Student: An arginine on a target helix meets side chains from two helices of this 92-residue minibinder. The target is a glutamyl-tRNA amidotransferase from Myxococcia.

Target sequence: MGIVEDVSARLTAAMRAKESVEVAVLRMIRAALLNEMKKDGAETLEDEAAVAVIRRIEKQRKESIEAFAKAGREDHAEQERAELAVVQTFLPSLADEATTRGWVEAAIAESGASGPRELGKAMGALMKAHKGDVDGNLARRIAGELLGAG

Starting binder: SLDRLERRLERALEKNPDDADKINYAFSELYRVLAKILAAAASSSDGDGDDDDDGDDDDDDYDPDRVNRVLKRFDKRRKIQLRNDRELAALQ

Co-folded model of the target and the binder:
């Protein structure tokens, strides 16, 4: 069962459960997936392309949360957080903190990165090895801790 | 621009009031742009008056009072749309 089909099935279930916020988010995701399909005249969308669309939505939601919070609009930031949670249920799991820490430690060792000025060197090595499976923000935070622990 | 997104949402609500997918997509796009404009206005307030935005033929999308009025208006309309979508789902 593909992601496009899963979104549609989840929408049907959310409608029956009368989950108004989830319905709204799922409809928006389905519209975005259908728009992507229209670009190439495709009948369906491969899961890799669907994940790319949904990850773009995830990034946009995270940016909106930060933007609303910065502007003092915590009401909208909280609404965006609730919507983000629904979006994330369709994305492949990223590595947990323990796994990510191990990968960052290995990337620091392999790259020879030393000190906070060389954070990018460690991140480059990490992304070369684990792009797609690693949470970049989590990894950057861990790398900053490890390289700045002095 | 904000004017274009407002008109696109208004047209979606008028032209296809039953197309809940398209309407929810249009609301999401509007809120994303509003969030970015409000955040930029907040940073400008911190950064003081060395603003080199020379009016590059866009509307005055950086007017925070206008942006807040638009946000308030569409919050009301979104609450109505969410209620209508829930009621429509209950009929199916």

How does that arginine fit into the site?

Tutor: It is R27, and it forms salt bridges with the binder's D21 on helix 2 and D85 on helix 3. The rest of the site is mostly helical, mixing charged and nonpolar residues. Every structure and binding effect here is computed, not measured. Each variant is compared with its parent, the best design up to that point.

Student: What happens with D to W at position 85?

Tutor: Predicted binding is weaker. On helix 3, D85 both rests against the target's R27 and pairs with its charge. Tryptophan keeps the packing and adds target A24, but cannot form the salt bridge, which seems to be worth more.

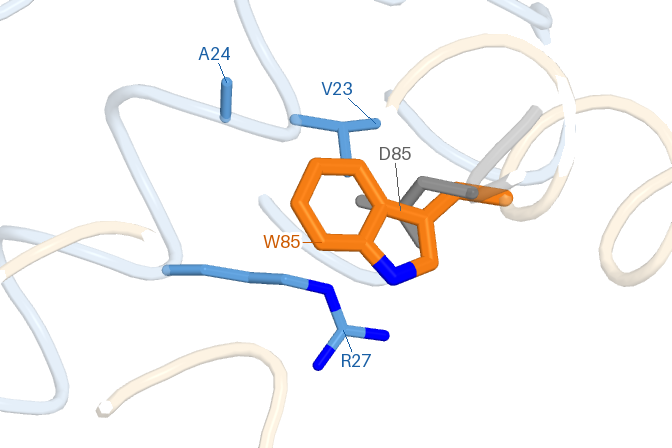
D to W at position 85 beside target V23, A24 and R27, with the old side chain gray, the new one orange and target residues blue. The close-ups each come from a single predicted structure, whose polar contacts are dashed; the text counts only contacts that most of the models share.

Student: And S to D at position 28?

Tutor: That is expected to reduce affinity. This helix 2 serine hydrogen-bonds to target R61, while aspartate makes a salt bridge there and touches target M28. However, the binder's D21 stops packing against R27, and its R78 loses a salt bridge to target E83. Those losses may outweigh the new pair.

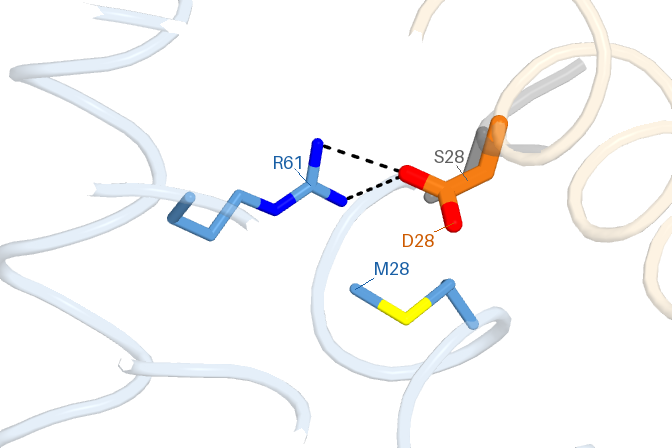
S to D at position 28, with target M28 and R61.

Student: What about R to Q at position 86 together with L to E at position 88?

Tutor: Predicted binding is greatly improved, and this variant becomes the parent. Both positions are on helix 3. R86 only grazes target K18 and S20, whereas Q86 settles against K18, and the binder's Y25 gains contact with target M28. Position 88 has no lasting target contact either way. Removing positive charge near a lysine may help, but the mutations come together, so neither can take the credit.

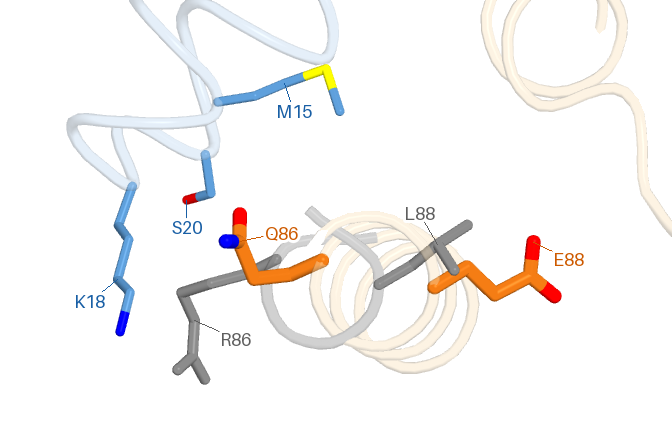
R to Q at position 86 and L to E at position 88, with target M15, K18 and S20.

Student: How does R to E at position 32 fare?

Tutor: It scores below the parent. Both side chains lie against target Q60 from helix 2, but glutamate brings negative charge close to target E63. That repulsion is a likely cost, even though the binder's L82 gains contact with target S20.

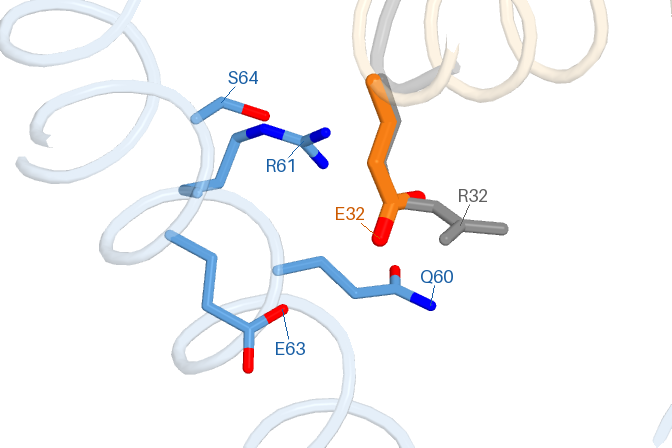
R to E at position 32, with target Q60, R61, E63 and S64.

Student: What does L to E at position 82 do?

Tutor: Predicted binding is much weaker. L82, on helix 3, only brushes target S20 and A24, yet with glutamate the binder has no reliable modelled placement. Such light contacts do not explain this. Perhaps a charge is poorly tolerated so close to the target's alanine.

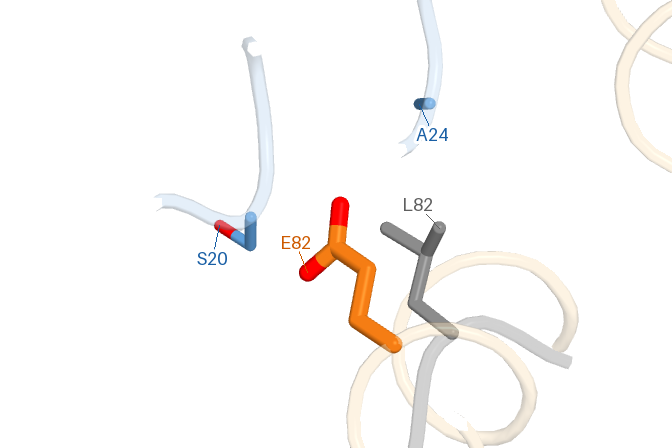
L to E at position 82, with target S20 and A24.

Student: And A to K at position 39?

Tutor: This variant is far inferior by the score. The helix 2 alanine fits against target A67, which lysine hardly reaches. Binder A42 and D85 lose their packing on target A71 and R27, and binder R78 comes near the like-charged target R61. Despite new contacts with target H76, the long, charged side chain appears to unsettle a close fit.

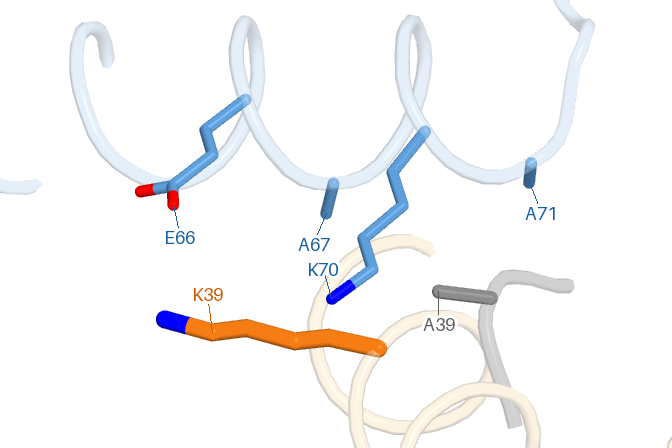
A to K at position 39, with target E66, A67, K70 and A71.

Student: What comes of A to F at position 89?

Tutor: It is expected to enhance affinity, and it is carried forward. Near the end of helix 3, alanine touches only target M15, while phenylalanine covers both M15 and R16. The ring plausibly buries more of the methionine and the arginine's hydrocarbon stem. Elsewhere, binder Y31 gains target H76, while binder L38 and A42 slip off target A71.

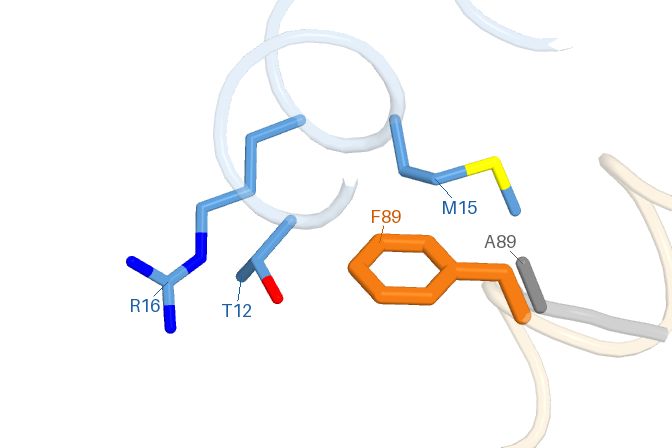
A to F at position 89, with target T12, M15 and R16.

Student: What about D to R at position 21?

Tutor: Predicted binding is sharply reduced. D21 lies against target R27, R30 and A31, with salt bridges to both arginines. The mutant has no dependable modelled arrangement on the target, so its contacts cannot be read. A third positive charge would presumably repel the two that aspartate attracts.

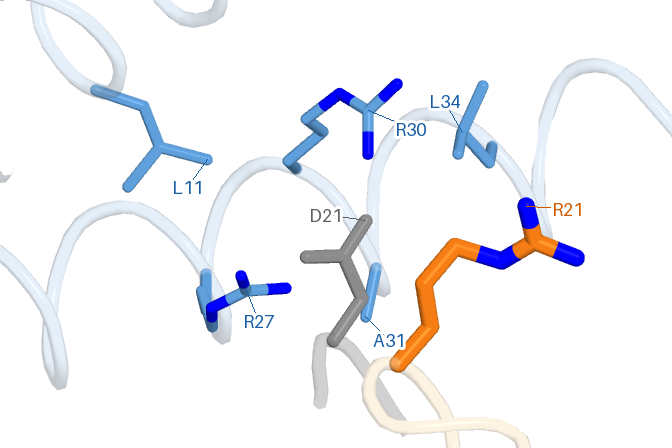
D to R at position 21, with target L11, R27, R30, A31 and L34.

Student: How does L to I at position 71 compare?

Tutor: It scores above the parent and replaces it. On helix 3, leucine touches target F68 and H76, and isoleucine keeps only H76. Meanwhile, binder L38 shifts from target F68 to A71, and binder S28 gains target M28. Branching nearer the backbone may let the helices seat better, though the contacts give no clear reason.

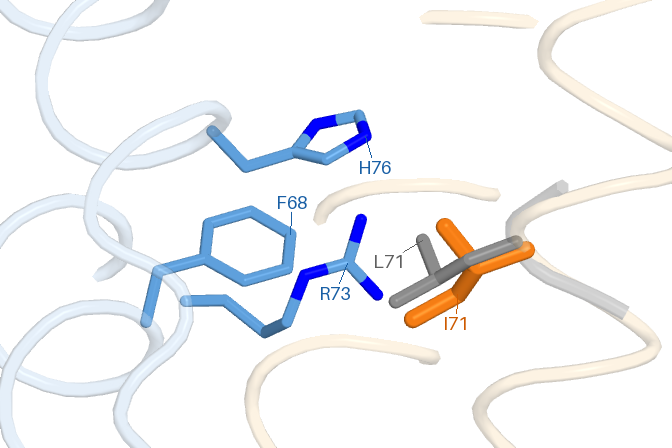
L to I at position 71, with target F68, R73 and H76.

Student: And A to E at position 42?

Tutor: Predicted binding is essentially unchanged, so the parent stays. Either residue rests on target A71 from helix 2. Glutamate forms no salt bridge with the nearby target K70, so the position seems to accept the charge without profiting from it.

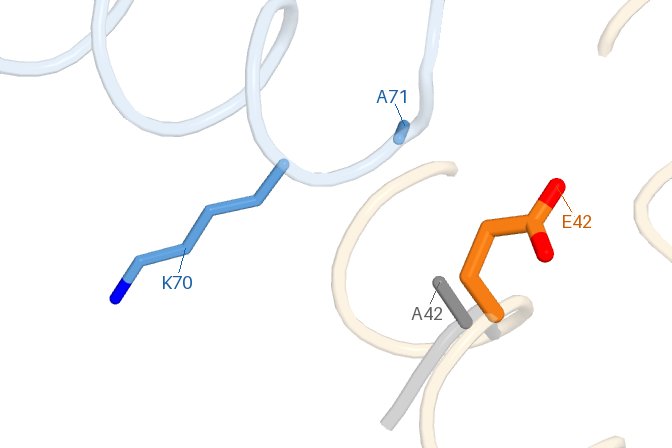
A to E at position 42, with target K70 and A71.

Student: What happens with Y to K at position 31?

Tutor: It scores far below the parent. The helix 2 tyrosine lies against target H76. Lysine trades that for salt bridges with target E80 and E83, but also approaches the positive target R61. Among other shifts, binder D75 loses its hydrogen bond to H76, and binder L82 moves from target A24 to S20. The new charge pairs apparently cannot repay the repulsion and the lost contacts at the histidine.

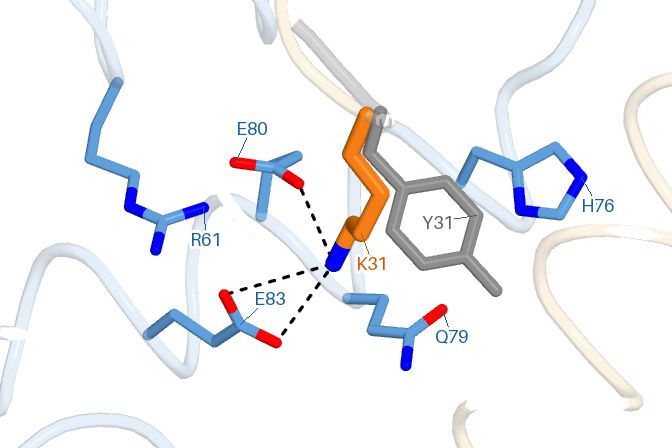
Y to K at position 31, with target R61, H76, Q79, E80 and E83.

Student: What does R to A at position 77 do?

Tutor: It is expected to reduce affinity greatly. Neither residue at this helix 3 position keeps a contact with the target, so direct interactions cannot explain it. Yet binder D21, N24 and S28 lose their packing on target R27, A24 and M28, respectively. R77 may support the binder's own shape.

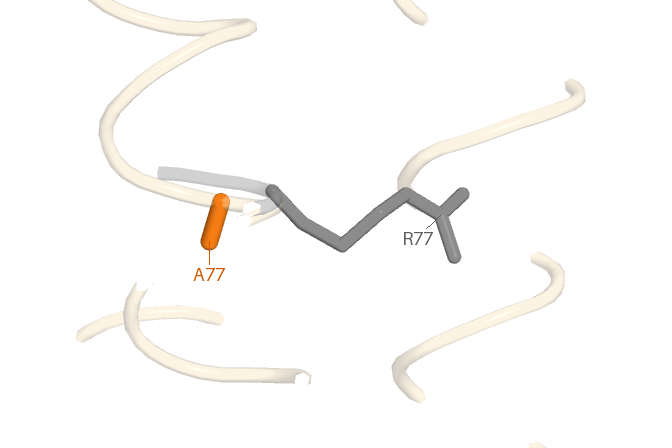
R to A at position 77, with the old binder laid onto the new pose and no target residue near enough to draw.

Student: How about K to Q at position 22?

Tutor: The two score about level, and the parent is kept. K22, on helix 2, sits near the like-charged target K38. Glutamine removes that pairing and hydrogen-bonds to target N35. This looks favorable, but both interactions may be weak if water surrounds them.

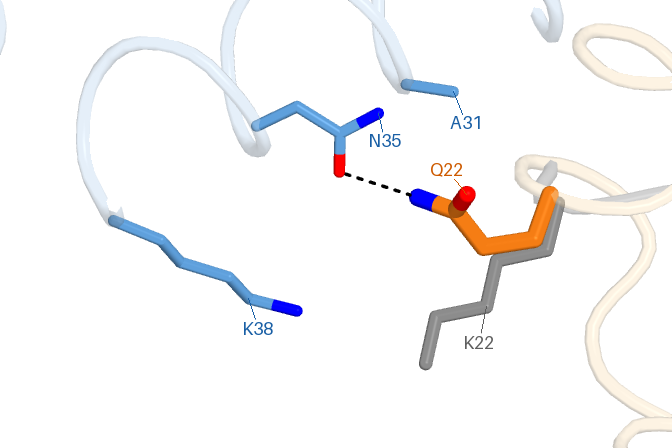
K to Q at position 22, with target A31, N35 and K38.

Student: And A to M at position 20?

Tutor: The variant is inferior by the score. Methionine touches target R27 from helix 2 just as alanine does, and finds no additional partner, while binder S28 loses target M28. The extra bulk may nudge the helix out of place.

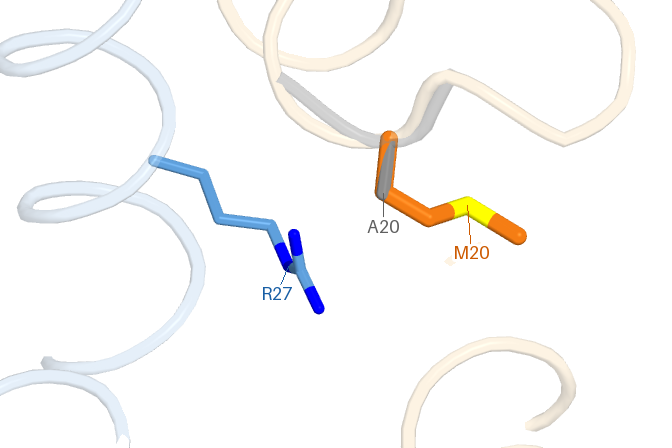
A to M at position 20, with target R27.

Student: What about D to Q at position 21?

Tutor: Predicted binding is far weaker. Glutamine lies against target R27, R30 and A31 and hydrogen-bonds to R27, but both of aspartate's salt bridges are gone. Binder L38 gains target F68 and binder K22 moves clear of target K38, without making up the loss. Together with the arginine variant, this suggests that position 21 needs negative charge, and polarity alone is insufficient.

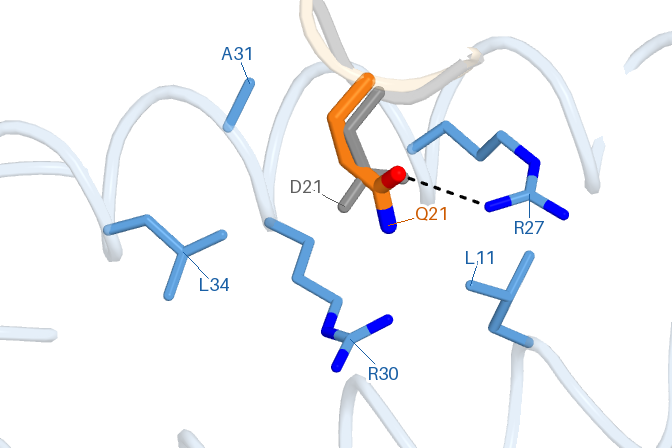
D to Q at position 21, with target L11, R27, R30, A31 and L34.

Student: Which design is best overall?

Tutor: The one combining R to Q at position 86, L to E at position 88, A to F at position 89 and L to I at position 71. Its predicted binding is far stronger than the starting design's, and its interface is modelled with confidence.

Final binder: SLDRLERRLERALEKNPDDADKINYAFSELYRVLAKILAAAASSSDGDGDDDDDGDDDDDDYDPDRVNRVIKRFDKRRKIQLRNDQEEFALQ

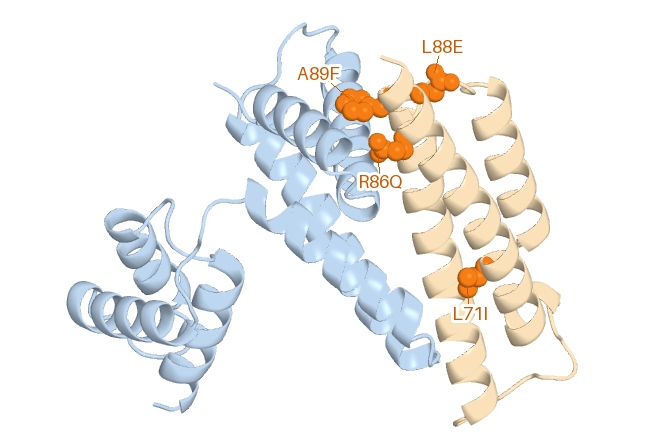
The final complex, with the target pale blue, the binder pale orange and side chains that differ from the start as orange spheres.

Student: So what does this target want from a binder?

Tutor: The predictions favor acidic side chains at its arginines: binder D21 pairing with R27 and R30, and D85 with R27. They favor aromatic rings at binder position 89, against target M15 and R16, and at 31, against target H76, which I71 also touches. Small residues suit binder positions 20 and 39, and serine suits 28. Q86 and E88 are favored as a pair, with Q86 touching target K18 and hydrogen-bonding to the backbone of target M15 in the final model. L82 and R77 are worth keeping despite little or no direct contact, while positions 22 and 42 tolerate the substitutions tried.

The predictions argue against removing the acid at binder position 21 or 85, adding bulk at 20 or 39, and placing glutamate at 32 or 82. They also warn against judging a mutation by a new salt bridge alone, since those at positions 28 and 31 come with lost contacts elsewhere and weaker predicted binding.